# Designing a nanobody against a DUF5666 protein

The target is a DUF5666 domain-containing protein from a Gemmatimonadales bacterium.

Target sequence: MSKLLIGAGVLTGALHHGWADYDSDRAFTLEGTIRKVEYVNPHVLVQVRPAADTTRIWLAVLAPPSRMTRRGLPQDSVRVGQSATLYGYPHREHSDEMRTERITIGDRTTELR

Starting nanobody, numbered sequentially rather than by an antibody scheme: QVQLVESGGGLVQPGGSLRLSCAASGITSGGYSAGWYRQAPGKQRELVARSLGEGFIKYADSVKGRFTISRDNDKSTVYLQMNSLKPEDTAVYYCNIKVPGGDDDDEYESWGQGTQVTVSS

Backbone model:
Amino acid sequence: MSKLLIGAGVLTGALHHGWADYDSDRAFTLEGTIRKVEYVNPHVLVQVRPAADTTRIWLAVLAPPSRMTRRGLPQDSVRVGQSATLYGYPHREHSDEMRTERITIGDRTTELR
Amino acid sequence: QVQLVESGGGLVQPGGSLRLSCAASGITSGGYSAGWYRQAPGKQRELVARSLGEGFIKYADSVKGRFTISRDNDKSTVYLQMNSLKPEDTAVYYCNIKVPGGDDDDEYESWGQGTQVTVSS
């Protein structure tokens, strides 16, 4: 649990867990097509167009590049046009945003947490 | 530690433009998420724009089409270009940056001190 500190003339950062902004009580699965990929720190990011509702675009937060690569998902293995199934948690405040615990591309499911 | 310095605020007439800058120092990871928030007197702080990566940008509905968030990664600087300013945009604007903070998916979140934007005829 991090506390935001706003001081006069000097700003201090707070360390907090990145999962705290996502609601782990509302886990869900998103199936769709990857529309955009940024393989960057602090997390690899994908846009997913849901198969069930093609009028929406979800932002899905994956793992950091080092973890993605270590778990068998290097940069060129996650590409625009791939079908993916993502299991994770929705953002508590921002609609159509999720943090991803596992991702399935083709026959392979990769744990990201 | 990441330190943030905002600049570019001021007094402007309705219809005018301002460009806010947020210079970050102490970023060593090569990447970061950034956002701009604002708070008017007596109101809660609200999102204006956020950039999770260079291509993953969201805007508040009230500023869409008028404001543009951007970044210069070589300078570790985040910008907010504000065009067609309205009196309703009057607020203190705060920069927010998140970088990897540690081993267990931790993030280090930093906030600027804020810069005042006043739109008045």
């Amino acid at each position: 649990m991090s506390k935001l500190l706003i001081g006069a003339g000097v700003l201090t950062g707070a360390l907090h867990h990145g999962w705290a902004d996502y609601d782990s009580d509302r886990a869900f699965t998103l199936e769709g097509t990857i529309r955009k990929v940024e393989y960057v720190n602090p997390h690899v990011l994908v846009q997913v167009r849901p198969a069930a509702d093609t009028t929406r675009i979800w932002l899905a937060v994956l793992a950091p590049p080092s973890r993605m690569t270590r778990r068998g998902l290097p940069q060129d293995s996650v590409r625009v046009g791939q079908s993916a199934t993502l299991y994770g948690y929705p953002h508590r405040e921002h609609s159509d945003e999720m943090r991803t615990e596992r991702i399935t591309i083709g026959d392979r499911t990769t744990e990201l947490r | 530690q990441v330190q943030l310095v905002e600049s570019g605020g001021g007094l402007v007439q309705p219809g005018g433009s301002l460009r806010l800058s947020c210079a970050a120092s102490g970023i060593t990871s090569g990447g970061y998420s950034a956002g701009w928030y604002r708070q008017a007197p007596g109101k809660q702080r609200e999102l204006v724009a956020r950039s999770l990566g260079e291509g993953f940008i969201k805007y508040a509905d009230s500023v869409k089409g008028r404001f543009t968030i951007s970044r210069d990664n070589d300078k570790s600087t985040v910008y907010l270009q504000m065009n067609s300013l309205k009196p309703e945009d009057t607020a203190v604007y705060y920069c927010n940056i998140k970088v990897p903070g540690g081993d267990d998916d931790d993030e280090y979140e930093s906030w600027g001190q804020g810069t005042q934007v006043t739109v008045s005829s």

All structures and binding effects here are computed predictions, not experimental measurements.

## CDR3 and the CDR2 hydrophobic patch

Problem: A candidate mutates the binder's CDR3 Asp106 to Phe. Which is predicted to bind more tightly, this candidate or the reference, meaning the best design so far?

Solution: Neither; they look equivalent, so Asp106 stays. Aspartate rests against target Leu15. Phenylalanine also reaches target His17 and the pose shifts, but the extra contact brings no evident benefit.

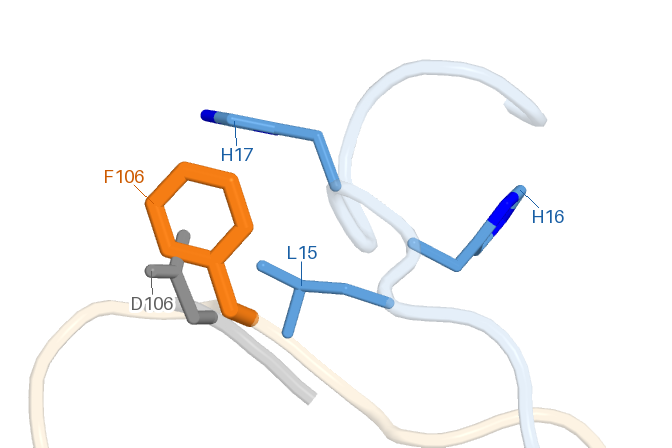
Asp106 to Phe beside target Leu15, His16 and His17, with the old side chain gray, the new one orange and target residues blue. Throughout, dashed lines are the polar contacts of just the one model drawn; the discussion ignores those that don't recur across predictions.

Problem: Would you expect Phe56 to Arg, in CDR2, to loosen the binder's hold?

Solution: Yes, the predicted hold is far looser. Phenylalanine lies against target Lys36, Glu38, Leu45, Val46, Gln47 and Leu59. With arginine, no reliable pose emerges. A flexible, charged side chain probably suits this partly hydrophobic patch poorly.

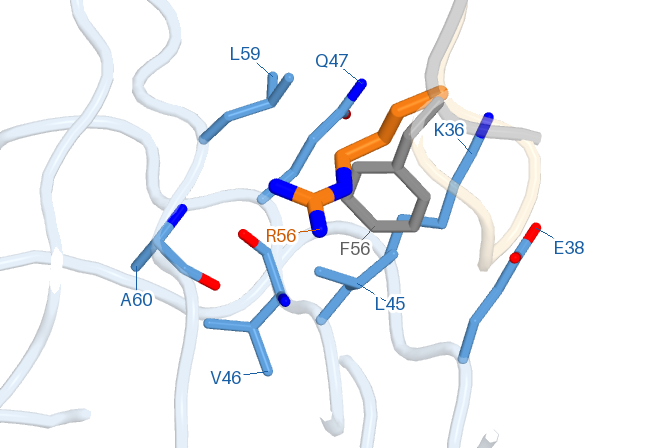
Phe56 to Arg, overlaid on the reference pose near target Glu38, Leu45 and Leu59.

Problem: Where does Lys98 to Asn, in CDR3, land relative to the reference?

Solution: Below it in predicted binding. Lysine forms a salt bridge with target Asp21, which the shorter, neutral asparagine cannot reproduce. That loss may explain why the candidate's pose is uncertain.

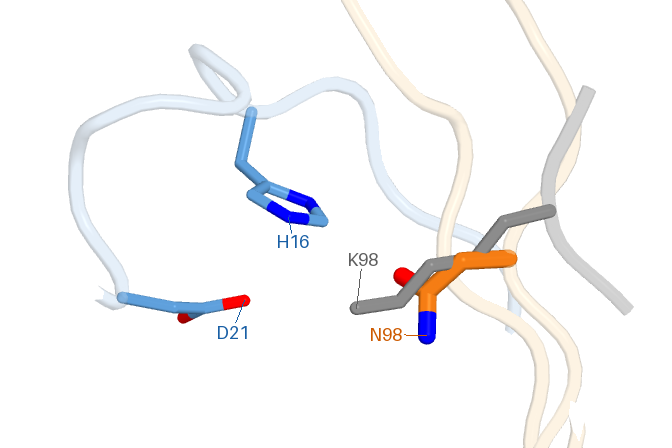
Lys98 to Asn near target His16 and Asp21.

Problem: Compare Phe56 to Ser with the reference: which should bind more tightly?

Solution: The reference, by a wide predicted margin. The candidate has no dependable pose. Small, polar serine presumably leaves bare the target surface around Leu45 and Leu59 that the ring covers.

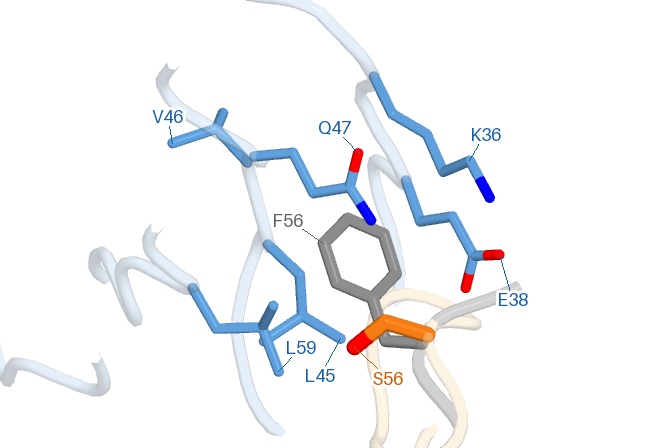
Phe56 to Ser, overlaid on the reference pose near target Leu45, Val46 and Leu59.

## The CDR3 acids and the CDR2 backbone

Problem: Would you expect Asp104 to Glu together with Asp105 to Glu, both in CDR3, to loosen the hold?

Solution: No, the predicted hold tightens, and this becomes the reference. Position 104 has no steady target contact before or after. Asp105 hydrogen-bonds to target Gly18 and Trp19 and pairs with target Arg67, whereas Glu105 only grazes Arg67. Glutamate keeps the charge and adds reach, but these contacts do not explain the gain, and neither mutation can be credited alone.

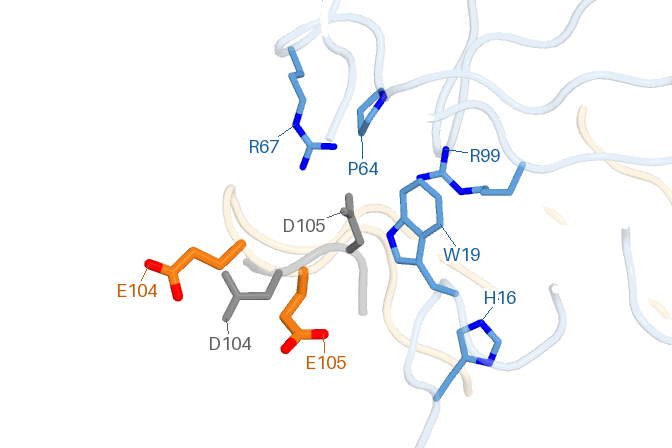
Asp104 to Glu and Asp105 to Glu near target Trp19, Pro64 and Arg67.

Problem: Where does a candidate combining Gly55 to Pro in CDR2 and Pro100 to Lys in CDR3 land?

Solution: Far below the reference in predicted binding, with no trustworthy pose. Gly55 makes backbone hydrogen bonds to target Lys36 and Glu38, and Pro100 sits against target Asn41 and Pro42. Proline removes a backbone hydrogen-bond donor, while lysine replaces a compact ring with a charged chain. Either could be responsible.

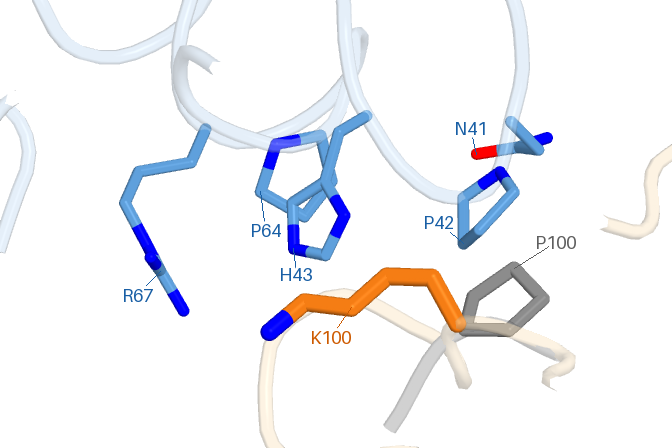
Pro100 to Lys, overlaid on the reference pose near target Asn41, Pro42 and His43.

Problem: Compare Glu54 to Asp, in CDR2, with the reference: which is predicted to bind better?

Solution: The reference, by far. Glu54 makes a backbone hydrogen bond to target Glu38, and with aspartate the pose becomes unreliable. The charge is unchanged, and a backbone contact alone does not explain such sensitivity to side-chain length.

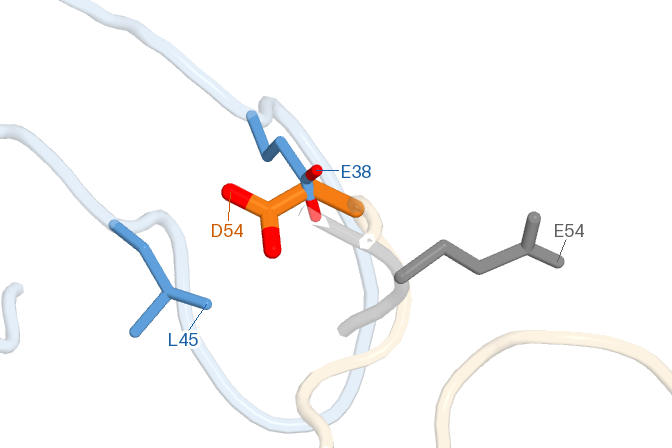
Glu54 to Asp, overlaid on the reference pose near target Glu38 and Leu45.

Problem: Would you expect Val99 to Tyr, in CDR3, to weaken binding?

Solution: Yes, predicted binding weakens. Both side chains only brush target Pro42. Binder Lys58 gains a hydrogen bond to the backbone of target Ser95, but binder Ser33 loses contact with Pro42. The added bulk may disturb neighbouring packing without contributing any itself.

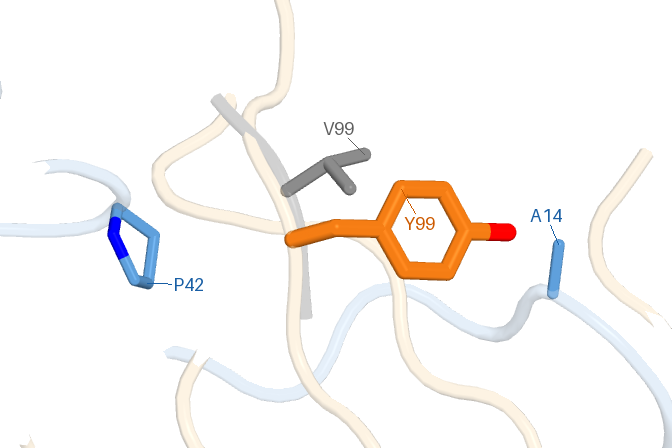
Val99 to Tyr near target Ala14 and Pro42.

## Around target His94 and Glu97

Problem: Where does Lys58 to Arg, in CDR2, land relative to the reference?

Solution: Above it in predicted binding, so Arg58 is carried forward. Lysine leans on target His94. Arginine keeps that contact, hydrogen-bonds to the backbone of target Ser95 and forms a salt bridge with target Glu97. Its broad guanidinium group probably helps by engaging several partners at once.

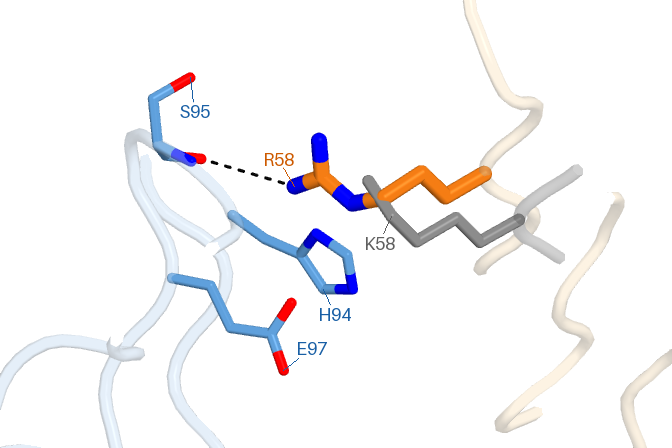
Lys58 to Arg beside target His94, Ser95 and Glu97.

Problem: Compare Arg50 to His, in CDR2, with the reference: which should hold more tightly?

Solution: The prediction favors the reference. Arginine pairs with target Glu97, while the shorter, mostly neutral histidine makes no steady contact. CDR3 contacts also change: binder Glu104 gains hydrogen bonds to target Ser66 and Arg67, but binder Asp103 loses its salt bridge with target Arg70. The lost charge pairs may both contribute.

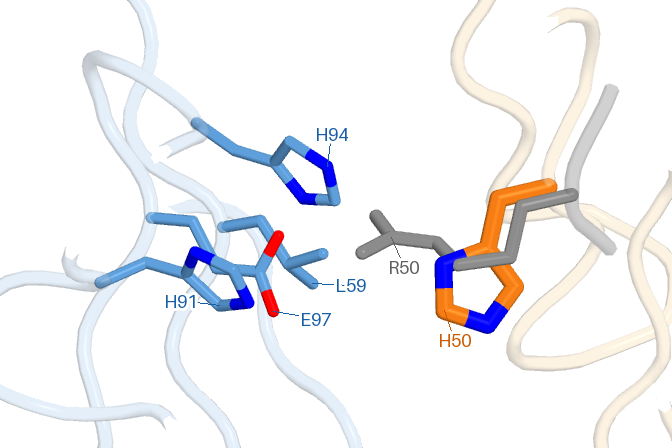
Arg50 to His near target His91, His94 and Glu97.

## Around target Glu38 and Pro42

Problem: Would you expect Glu54 to Trp together with Pro100 to Trp to loosen the hold?

Solution: Yes, the predicted hold is much looser. Trp54 retains the backbone bond to target Glu38, and Trp100 adds target Pro64 to its contacts with Asn41 and Pro42. However, the pose shifts, and binder Ser29, Ser33 and Leu52 lose contacts with target Asn41, Pro42 and Leu45, respectively. Either bulky ring might displace the binder.

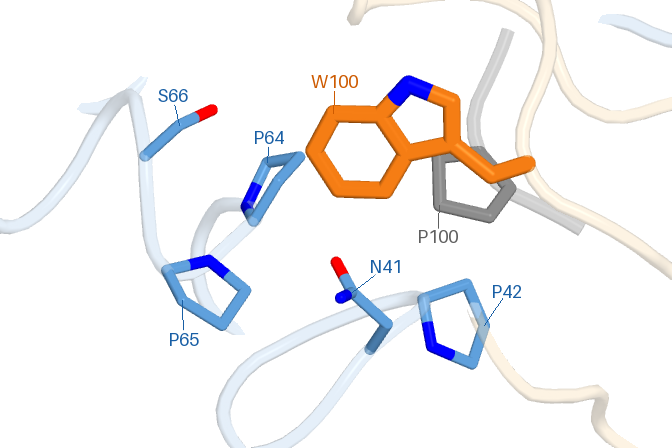
Pro100 to Trp near target Asn41, Pro42 and Pro64.

Problem: Where does Phe56 to Trp land relative to the reference?

Solution: Below it in predicted binding. Of phenylalanine's target partners, tryptophan keeps only Gln47 and Leu59. Binder Gly55 loses its backbone bond to target Lys36, and binder Glu54 comes close to the like-charged target Glu38. The larger ring seems to fit the patch poorly.

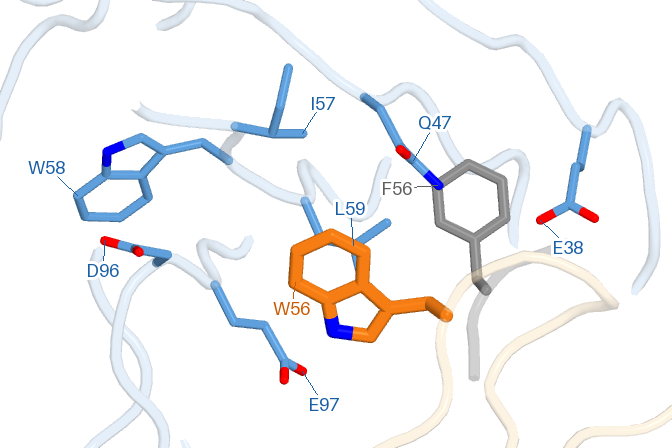
Phe56 to Trp near target Glu38, Gln47 and Leu59.

Problem: Compare Gly55 to Thr with the reference: which is predicted to bind more tightly?

Solution: The candidate, which becomes the reference. Threonine preserves glycine's backbone bonds to target Lys36 and Glu38 and adds a side-chain hydrogen bond to Glu38. That hydroxyl plausibly helps, although binder Arg50 loses its salt bridge with target Glu97 and binder Arg58 its bond to target Ser95. Binder Leu52 also trades target Leu45 for Leu59.

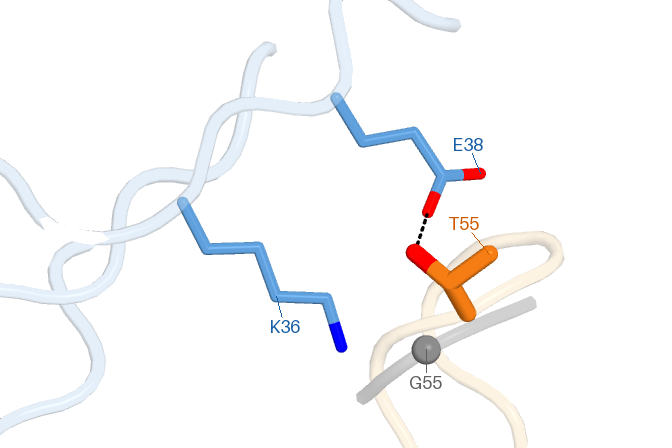
Gly55 to Thr beside target Lys36 and Glu38.

Problem: Would you expect Ser29 to Val, in CDR1, to weaken binding?

Solution: Yes, the predicted loss is large. Neither residue touches the target steadily here, so the contacts offer no explanation. Branched valine might alter the loop's shape.

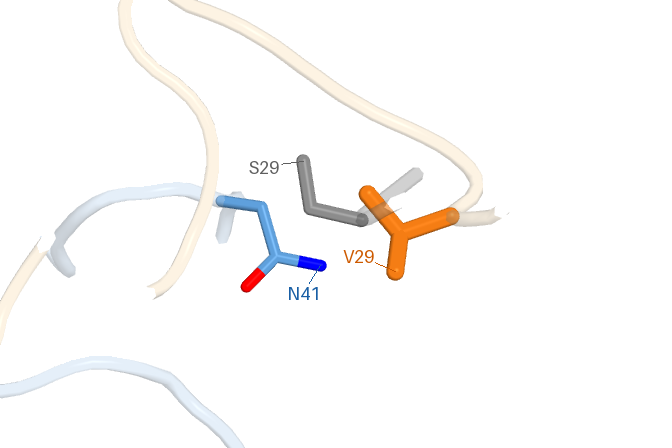
Ser29 to Val near target Asn41.

Problem: Where does Ser33 to Thr in CDR1, combined with Glu54 to Val, land?

Solution: Below the reference in predicted binding. Serine nestles against target Pro42, which threonine hardly reaches, while Val54 keeps the backbone bond to target Glu38. Binder Arg50 regains target Glu97, but binder Arg58 leaves target His94. Either branched side chain could be the cause.

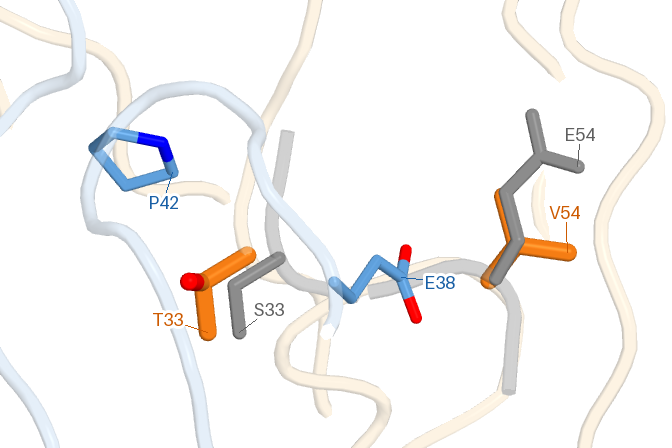
Ser33 to Thr and Glu54 to Val near target Pro42 and Glu38.

Problem: Compare Phe56 to Met with the reference: which should bind more tightly?

Solution: The reference is predicted to. Methionine covers much of the same patch, adding target Val37 and a backbone bond to target Glu38, but loses target Leu59. A flexible chain apparently fills this space less well than the flat phenyl ring.

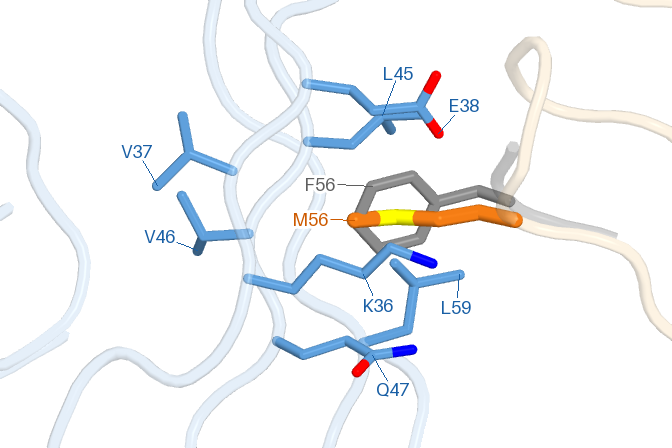
Phe56 to Met among target Lys36, Val37, Glu38, Leu45 and Leu59.

## What the target asks of a binder

The best design carries Gly55 to Thr, Lys58 to Arg, Asp104 to Glu and Asp105 to Glu. It has a confidently modelled interface and is predicted to bind far better than the starting nanobody.

Final sequence: QVQLVESGGGLVQPGGSLRLSCAASGITSGGYSAGWYRQAPGKQRELVARSLGETFIRYADSVKGRFTISRDNDKSTVYLQMNSLKPEDTAVYYCNIKVPGGDEEDEYESWGQGTQVTVSS

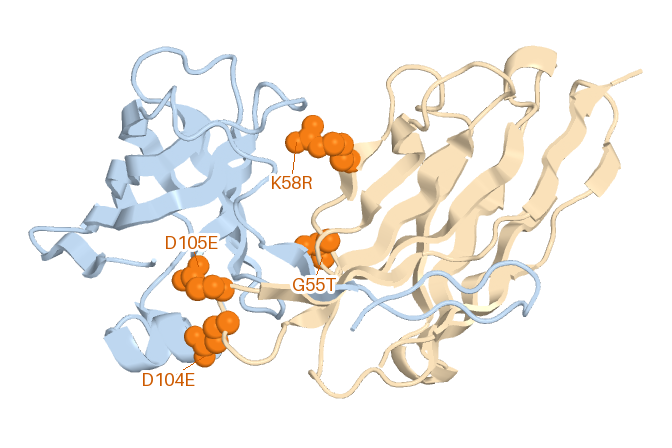
The final complex, with the target pale blue, the binder pale orange and the mutated side chains as orange spheres.

In the binder's CDR2, the predictions favor Phe56 on the patch around target Leu45 and Leu59; arginine, serine, tryptophan and methionine all fare worse. Beside it, they favor Glu54 and the hydroxyl-bearing Thr55, whose backbones bond to the target's strand at Lys36 and Glu38. Arg58 suits target His94 and Glu97.

In CDR3, they favor the Glu104 and Glu105 pair, which in the final model meets the target's helical Arg67, with Glu104 also reaching target Ser66 and Arg70. Binder Glu107 and Glu109 make backbone bonds to target His16 and Ala14, and binder Tyr108 rests on target Leu15, though these positions are untested. Compact binder Ser33 and Pro100 sit against target Pro42.

The predictions also favor keeping binder Ser29, Arg50 and Lys98, even without steady contacts in the final model. They discourage extra bulk near target Pro42, shortening binder Glu54, and trading the binder's positive charges at 50 and 98 for shorter, neutral side chains.